# Tuning an antibody Fv against a Lysinibacillus heme oxygenase

The target was heme oxygenase (staphylobilin-producing) 1 from Lysinibacillus: MITVTNRFLLKKGFAHKMAPLFTTDKTLLNWEGFHKVEVNICSEPENHDEMNVMMFWDTIEQFEAWRESDDFIKLHRRERIANKENSESSPIISNRIVISEIAASLVK

The starting antibody Fv was: VH: EVKLLESGPGLVAPSESLSITCTISGFNMEAAEMSWIRQPPGKGLEWLGVIWPDGNTDFNSLFKSRLSITRDNSKSQVFLEMDSLQTDDTAMYYCAKELVTGIIYYWGQGTSVTVSS VL: EIVMTQSPKFMSTSIGDRVNITCKATQNVGRSVTWYQQKPGQSPQALIFLASMRATGVPARFTGSGSGTDFTLTINNVKSEDLADYFCLQHTQLPYTFGSGTKLEIK

The two are predicted to dock like this:
């Protein structure tokens, strides 16, 4: 099992507004190998918010199949068009994708 | 299932151009990062370049002046063109699909190109 | 450009042995290393990605380790089908660069 985490730096004050957007796509529940997505927020820095969108998948191949799907591309295209119409208002400063192996886990 | 198949000319005369077509299936081209790699006979692998989903390209500087990589998403095809071929351009040419961030993961079977008169 | 120094260039081993193949990067590449197997007459196939993650269908006797600049591919209990060339690749930055390769022969 792996995690795929998109680490966002956001303009201050936007993390809590944006976080729910990453858990609204119910089509994810139908994808083989998908387990969950969690969104973590750190608002401690004064001049930005940090937000991590962490996905849990069985394999990288299953994640990649979803990332390249029509479902994902159509959603991403709509977001690009909306952001272009409000280009100077984008809350995203930067993002970076990190892939990790789950080496150990303790669950109640 | 992901499949990649290269199709090229086989034999090219010195100083002429090479054109190779990679036909793909089993994934959506609109999101795909595609690399080209070659392997001279009995030698190691050389990364030639990548085409990104937006159509932008990056090339190995050794080949940059001679290379073009293009894509046609409607045909599920990626194209490699190389100009001014010499005998040391003789190699097996591969297209490959990257996973996220440069993981060259799915490879085609390759197409052999010989540069000879 | 990051140079990947791979060793050994050639190794002759026996069935059942343990084999280590190393790659050293000229600068820190984190875990952005993929290992490939190329059997005679075949295209390369991914074995290990992100230094230590096994590709689907790869036997557990193949393991990868390392981070930063030093990386190792280990083949435990070598089998006759492991006759191949092995390559590392760094993909932390462009241009992506391969190690020069290791030819593994079985006695």
């Amino acid at each position: 099992m792996i995690t795929v985490t998109n680490r966002f730096l956001l303009k201050k004050g936007f993390a809590h507004k944006m976080a729910p957007l990453f858990t609204t796509d119910k089509t994810l529940l139908n994808w083989e190998g998908f387990h969950k997505v969690e969104v973590n927020i750190c608002s401690e820095p004064e001049n930005h918010d940090e937000m991590n969108v962490m996905m849990f998948w069985d394999t990288i191949e299953q994640f990649e199949a979803w990332r390249e799907s029509d479902d994902f591309i159509k959603l991403h295209r709509r977001e690009r068009i909306a952001n272009k119409e409000n280009s100077e208002s984008s809350p995203i400063i930067s993002n970076r994708i990190v892939i990790s192996e789950i080496a150990a886990s303790l669950v109640k | 299932e992901v499949k990649l198949l290269e199709s090229g000319p086989g034999l090219v005369a010195p100083s002429e151009s090479l054109s190779i077509t990679c036909t793909i299936s089993g994934f959506n081209m609109e999101a795909a990062e595609m690399s080209w790699i070659r392997q001279p006979p009995g030698k190691g692998l050389e990364w030639l370049g990548v085409i990104w989903p937006d159509g932008n390209t990056d090339f190995n500087s050794l080949f940059k002046s001679r290379l073009s990589i293009t894509r046609d998403n409607s045909k599920s095809q990626v194209f490699l063109e190389m100009d001014s071929l010499q005998t040391d351009d003789t190699a097996m040419y591969y297209c490959a699909k990257e996973l996220v961030t440069g993981i060259i993961y799915y490879w085609g079977q390759g197409t052999s190109v010989t540069v000879s008169s | 450009e990051i140079v990947m120094t791979q060793s050994p260039k050639f190794m002759s081993t026996s069935i059942g042995d343990r084999v280590n193949i190393t790659c050293k990067a000229t600068q820190n590449v984190g875990r952005s290393v993929t290992w490939y197997q190329q059997k005679p007459g075949q295209s390369p196939q991914a074995l290990i990605f992100l230094a230590s993650m096994r590709a689907t269908g790869v036997p557990a006797r193949f393991t990868g380790s390392g981070s930063g600049t030093d990386f190792t591919l280990t083949i435990n209990n070598v089998k006759s089908e492991d006759l191949a060339d092995y390559f590392c690749l760094q993909h932390t930055q462009l241009p992506y660069t391969f190690g020069s390769g290791t030819k593994l022969e079985i006695k």

The site comprised a helical face (Ile60, Glu61, Phe63, Glu64, Arg67, Glu68, Asp70, Ile73), strand residues (Ile2, Ile97, Ile99, Ser100, Glu101) and loop residues (Ser69, Arg78, Arg80, Ile81). Numbering is sequential along each chain. Antibody residues are marked VH or VL, and unmarked residues are the target's.

Every structure and change in binding described here was computed, not measured. The starting Fv, the first running best, could not be placed reliably on the target.

## Design 1

VH Leu99Lys, VH Val100Glu and VH Tyr106Asn replaced hydrophobic CDR-H3 side chains, none with known contacts, by charged or polar ones. The design ranked worse than the start and was dropped. Its position remained uncertain, leaving no contacts to explain the decline.

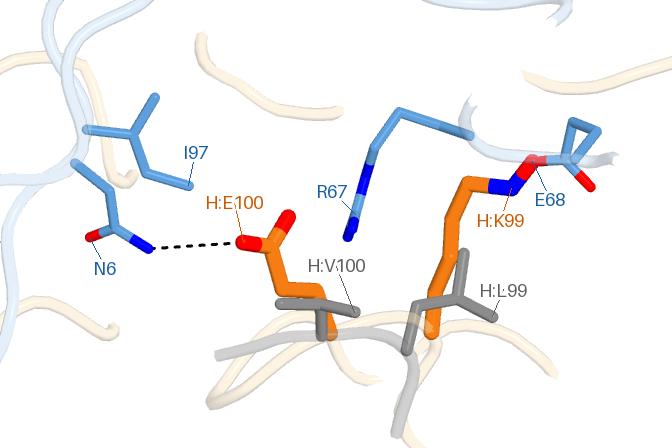
VH Val100Glu and VH Leu99Lys near Asn6, Arg67, Glu68 and Ile97, with the old binder overlaid on the new pose (old side chains gray, new orange, target blue). In every panel, a dashed line is a polar contact in that particular model; the discussion ignores those that don't recur across predictions.

## Design 2

VH Phe27Tyr, VH Asn28Ser and VH Ala31Ile altered CDR-H1, where the original partners were equally unknown. This was expected to be a weaker binder, so the start remained the running best. Again no dependable pose emerged to suggest why.

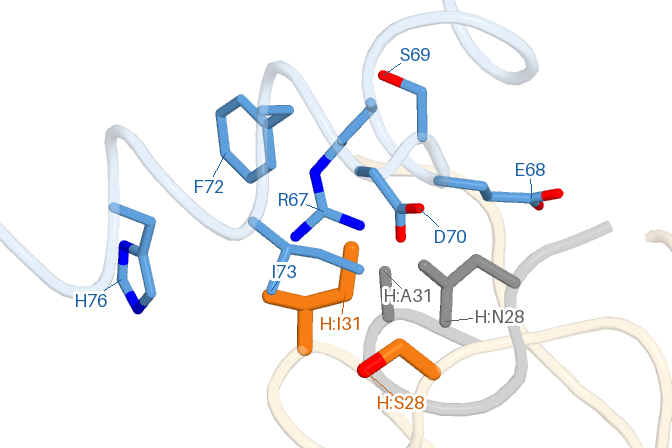
VH Ala31Ile and VH Asn28Ser near Arg67, Glu68, Asp70 and Ile73.

## Design 3

VH Ala31Gly, VH Asn56Asp and VH Leu99Phe changed each heavy-chain CDR of the still unplaced Fv. The combination was expected to enhance affinity greatly and became the running best.

There was now a credible interface. VH Phe99 lay against Ile60, Glu61 and Glu64, VH Gly31 grazed Glu68 and Ile73, and VH Asp56 had no lasting partner. Plausibly the flat ring covered the helix well while glycine let CDR-H1 settle, though the swaps were not tested separately here.

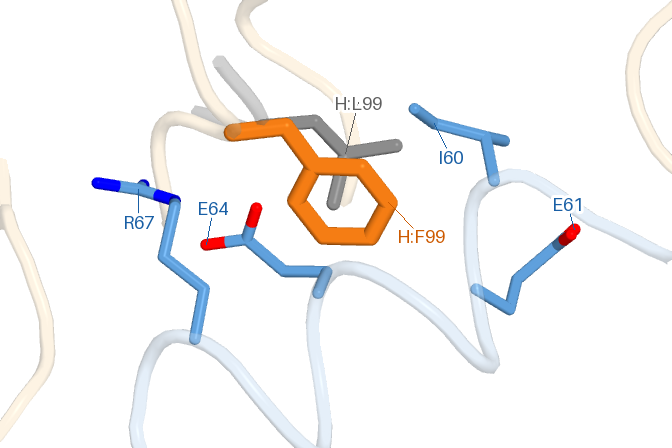
VH Leu99Phe beside Ile60, Glu61, Glu64 and Arg67.

## Design 4

VH Asn28Asp changed a residue hydrogen-bonded to Asp70 and the Glu68 backbone, and VH Phe99Leu removed the ring from the helix. With them came VH Tyr106Phe, at a glancing contact with Glu61, and VL Phe49Tyr, at a framework contact with Ile60.

The result ranked far worse and was discarded. It lost its defined pose; an added acid facing an acidic patch and the missing ring were both plausible causes.

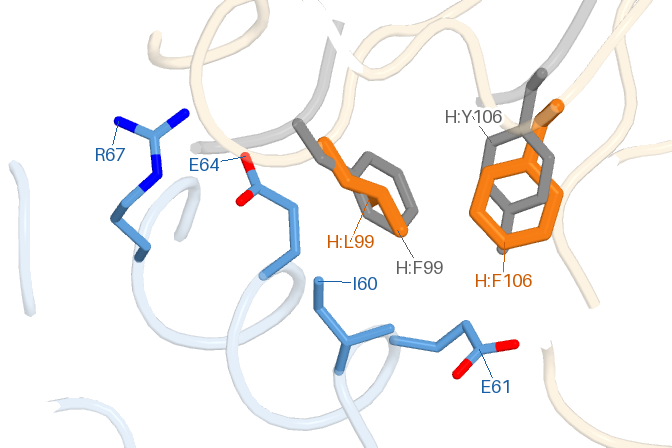
VH Phe99Leu and VH Tyr106Phe near Ile60, Glu61, Glu64 and Arg67.

## Design 5

VH Glu30Arg reversed a charge that touched Ile73 and paired with Arg77 but sat close to Asp70. VH Ala32Ser changed a residue brushing Glu68, while VL Thr92Asn and VL Leu94Phe altered CDR-L3 positions without stable contacts. Expected to be a stronger binder, this became the running best.

VH Arg30 formed a salt bridge with Asp70, and VH Lys97 came to rest on Glu64, no longer crowding the like-charged Arg67. VH Ser32 still only brushed Glu68, and the VL swaps found no partners. Turning repulsion into attraction at Asp70 was the likeliest benefit, although it was not isolated.

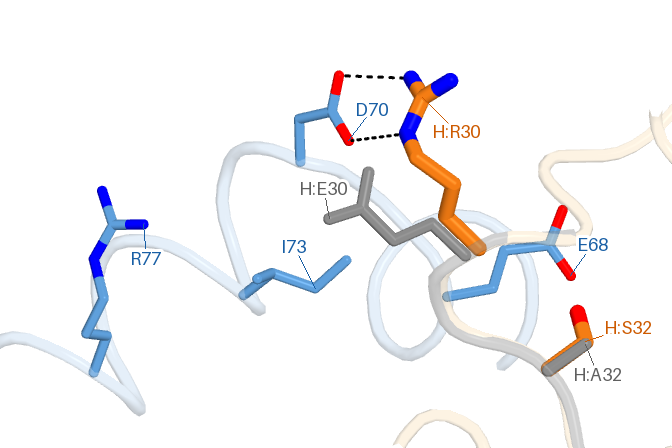
VH Glu30Arg and VH Ala32Ser near Glu68, Asp70, Ile73 and Arg77.

## Design 6

VH Glu33Ala removed an acid that paired with Arg67 but lay near Glu64, and VH Phe99Leu replaced the ring on the helix. VH Gly31Ala and VH Glu98Gln changed residues in light contact with Arg67 and its neighbours.

Together they were expected to reduce affinity sharply and were not kept. The Fv could no longer be positioned with confidence, perhaps because it had surrendered a salt bridge as well as two of the swaps from design 3.

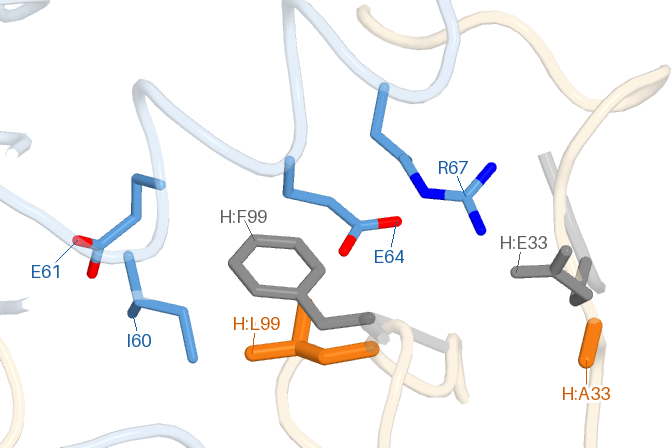
VH Phe99Leu and VH Glu33Ala near Ile60, Glu61, Glu64 and Arg67.

## Design 7

VH Arg30Thr removed the partner of Asp70, and VH Gly31Ala added a methyl group near Glu68. VH Phe99Met changed the helix contact, and VH Thr101Gln lengthened a residue touching Ile97. The design ranked much worse, leaving design 5 in place.

VH Gln101 bonded to the Ile97 backbone and reached Ile99, VH Met99 kept the ring's neighbours, and VH Ala31 pressed on Glu68. However, VH Thr30 contacted nothing consistently, VH Asn28 lost hydrogen bonds to Glu68 and Asp70, and VH Lys97 stopped resting on Glu64. Those losses apparently outweighed the gains along the strand.

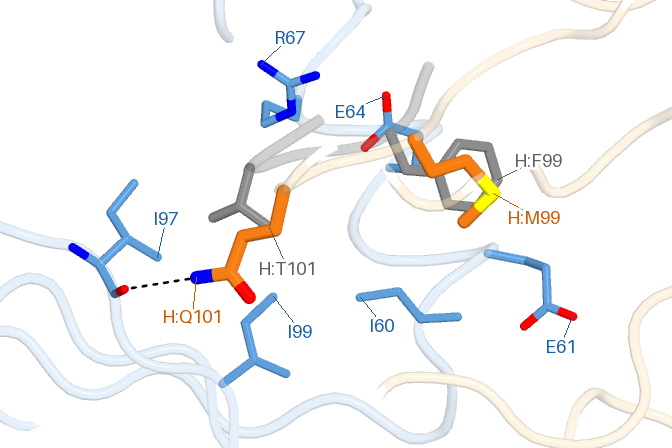
VH Phe99Met and VH Thr101Gln near Ile60, Glu61, Glu64, Ile97 and Ile99.

## Design 8

VH Gly31Arg, alone, put a long side chain where glycine had skimmed Arg67, Glu68 and Ile73. A much weaker binder was expected, and the swap was dropped.

VH Arg31 lay against Glu68, Phe72 and Ile73, and VH Ser32 gained a hydrogen bond to Glu68. Yet VH Asn28 and VH Lys97 suffered the same losses as in design 7. A side chain here probably shifted CDR-H1 at its neighbours' expense.

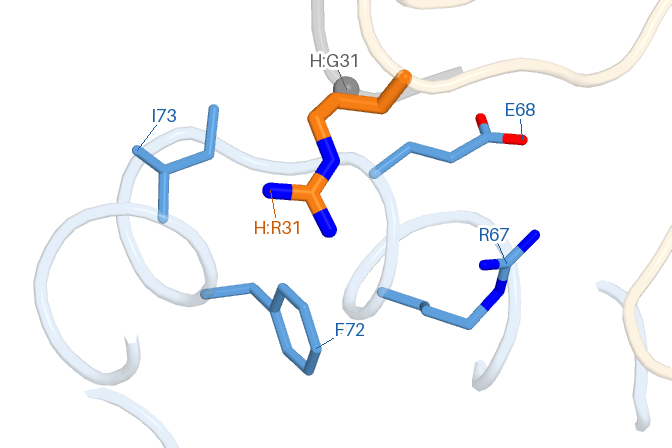
VH Gly31Arg beside Arg67, Glu68, Phe72 and Ile73.

## Design 9

VH Asn28Asp and VH Gly31Glu introduced acids at the residue bonded to Glu68 and Asp70 and at the nearby glycine. VL Leu50Ile reshaped a CDR-L2 contact with Ile99. These swaps were expected to reduce affinity substantially and were abandoned.

VH Glu31 gained a salt bridge to Arg80 and a backbone hydrogen bond to Arg67, but VH Asp28 traded its hydrogen bonds for an unfavourable approach to Asp70. VL Ile50 scarcely reached Ile99, and VL Met53 left Ile2. Repulsion and looser packing probably both contributed.

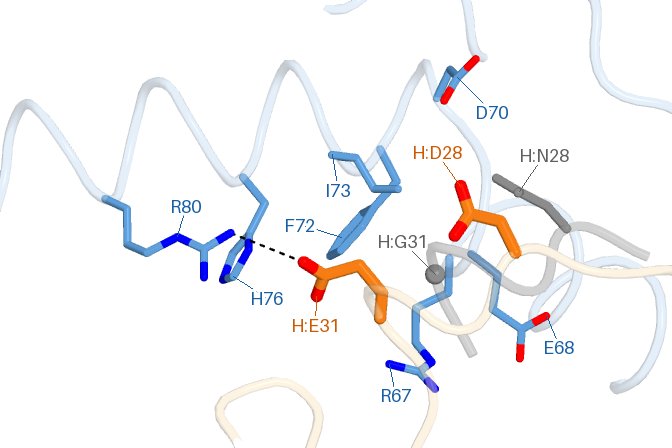
VH Asn28Asp and VH Gly31Glu near Arg67, Glu68, Asp70, Ile73 and Arg80.

## Design 10

VH Gly31Ala and VH Phe99Met revisited the contacts near Glu68 and Ile60, joined by VH Gly102Ser at a position with no regular partner. This ranked far below the running best, which stayed unchanged.

VH Met99 again touched the ring's neighbours, and VH Ser102 remained unengaged. VH Ala31 leaned on Glu68 and Ile73, while VH Asn28 lost Asp70 and VH Lys97 lost its packing on Glu64. The resemblance to design 8 suggested that even a methyl group was too much, though methionine could have shared the blame.

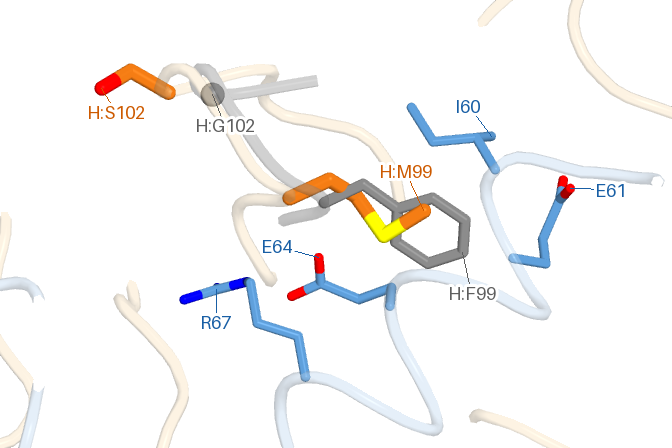
VH Phe99Met and VH Gly102Ser near Ile60, Glu61, Glu64 and Arg67.

## Design 11

VH Thr101Leu exchanged the small polar residue touching Ile97 for a larger hydrophobic one. This single swap was expected to enhance affinity and was carried forward as the running best.

VH Leu101 spanned both Ile97 and Ile99, probably burying more of the strand's nonpolar surface. Glutamine had also reached both in design 7, but its companion swaps prevented a fair comparison.

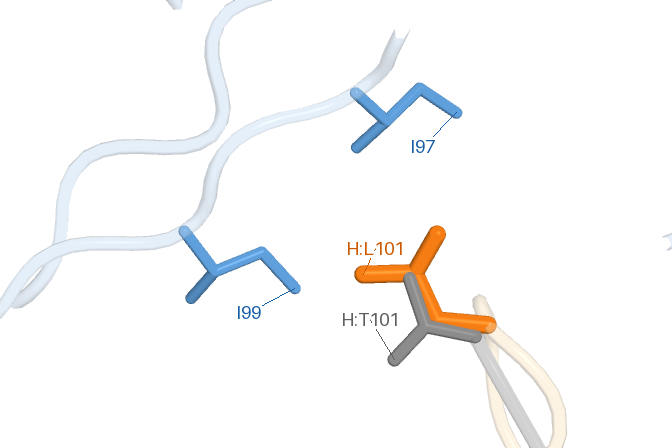
VH Thr101Leu beside Ile97 and Ile99.

## Design 12

VH Asn28Tyr enlarged the residue hydrogen-bonded to Glu68. VH Trp52Gln removed a CDR-H2 ring lying on Arg80, and VL Met53Gln changed a side chain touching Ile2, Ile99, Ser100 and Glu101. The design ranked worse and was set aside.

VH Tyr28 spread over Glu68, Ser69 and Asp70, hydrogen-bonding to the last, but lost the bond to the Glu68 backbone. VH Gln52 disengaged, while VL Gln53 bonded to the Ile99 backbone and otherwise touched only Glu101. The new polar contacts seemingly did not repay the lost packing.

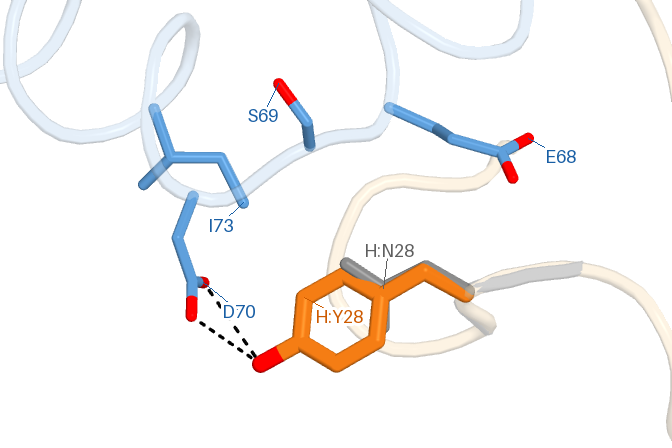
VH Asn28Tyr beside Glu68, Ser69, Asp70 and Ile73.

## Design 13

VH Asn28Arg replaced the hydrogen-bonding partner of Glu68, and VH Lys97Arg changed a residue now salt-bridged to Glu64 and Glu68. VH Glu98His altered a slight contact with Glu64, and VL Phe94Ile a ring that now reached Ile81. The outcome was expected to be a far weaker binder, so design 11 stood.

VH Arg28 paired with Asp70, but VH Arg30 lost that bridge, suggesting competition. VH Arg97 held only Glu68, VH Glu33 lost Arg67, and VH His98 and VL Ile94 had no steady partners. The extra positive charge appeared to disrupt existing pairings.

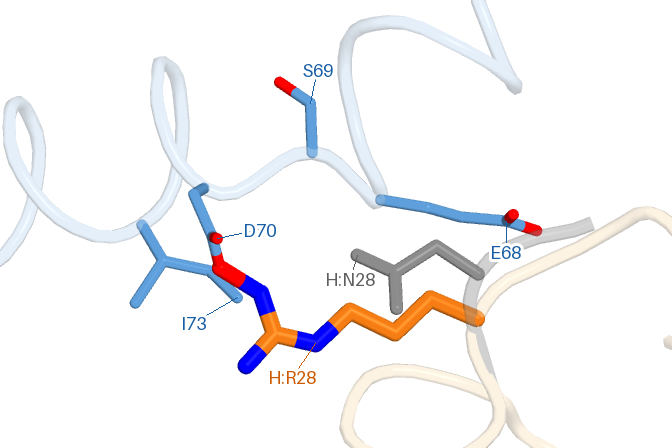
VH Asn28Arg beside Glu68, Ser69, Asp70 and Ile73.

## Design 14

VH Phe99Gly deleted the ring on the helix, and VH Val100Thr put a hydroxyl into a contact with Phe63, Arg67 and Ile97. VH Ser32Tyr enlarged a residue grazing Glu68, and VL Thr56Asn changed a hydrogen-bond partner of Glu61.

A large reduction in affinity was expected, and none of the swaps was kept. No reliable pose survived, plausibly because CDR-H3 had lost much of its nonpolar surface.

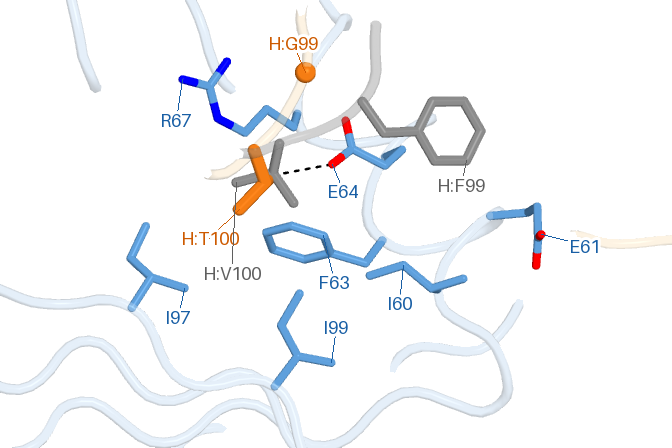
VH Val100Thr and VH Phe99Gly near Ile60, Phe63, Glu64, Arg67 and Ile97.

## Design 15

VH Trp52Phe and VH Pro53Glu changed residues resting on Arg80 and Arg78, respectively. VH Phe99Glu and VH Tyr105Arg put charges in place of rings covering Ile60 and Glu61, the tyrosine also hydrogen-bonding to Glu61.

The design ranked far worse and was discarded. Its placement was uncertain, but a glutamate facing Glu61 and Glu64 would probably be repelled, and neither charge would suit Ile60.

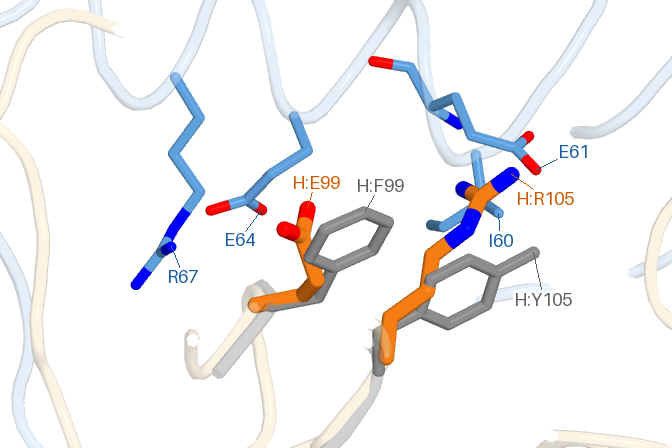
VH Phe99Glu and VH Tyr105Arg near Ile60, Glu61, Glu64 and Arg67, with the variant overlaid on the earlier design's pose.

## What the target wants

Design 11 was the overall best, ranking far better than the start, with a confidently predicted interface: VH: EVKLLESGPGLVAPSESLSITCTISGFNMRGSEMSWIRQPPGKGLEWLGVIWPDGDTDFNSLFKSRLSITRDNSKSQVFLEMDSLQTDDTAMYYCAKEFVLGIIYYWGQGTSVTVSS VL: EIVMTQSPKFMSTSIGDRVNITCKATQNVGRSVTWYQQKPGQSPQALIFLASMRATGVPARFTGSGSGTDFTLTINNVKSEDLADYFCLQHNQFPYTFGSGTKLEIK

It carried VH Glu30Arg, VH Ala31Gly, VH Ala32Ser, VH Asn56Asp, VH Leu99Phe, VH Thr101Leu, VL Thr92Asn and VL Leu94Phe.

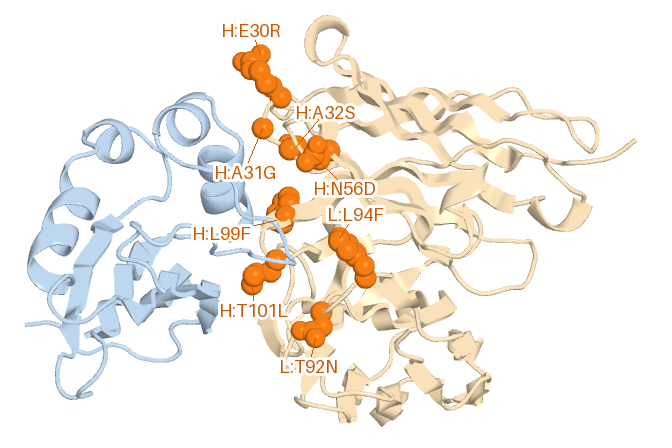
The final complex, with the target pale blue, the binder pale orange and side chains that differ from the start as orange spheres.

The predictions favoured a nonpolar centre: aromatic VH Phe99, VH Tyr105 and VL Phe49 over Ile60, VH Val100 against Phe63 and Ile97, and VH Leu101, VL Leu50 and VL Met53 along the strand around Ile99. Of these, only VH Leu101 was tested alone.

Around that centre they favoured matched charges, with VH Arg30 facing Asp70, VH Lys97 facing Glu64 and Glu68, and VH Glu33 facing Arg67 and Arg78. In the final model VH Asp54 and VH Asp56 paired with Arg80, beside VH Trp52. CDR-H1 fared best with neutral VH Asn28 bonding to Glu68 and with VH Gly31, whose backbone ultimately bonded to Arg78.

The predictions argued against a side chain at VH 31, acids near Asp70, and replacing VH Phe99 with any of the nonaromatic residues tried. New contacts generally failed to compensate when established ones were lost.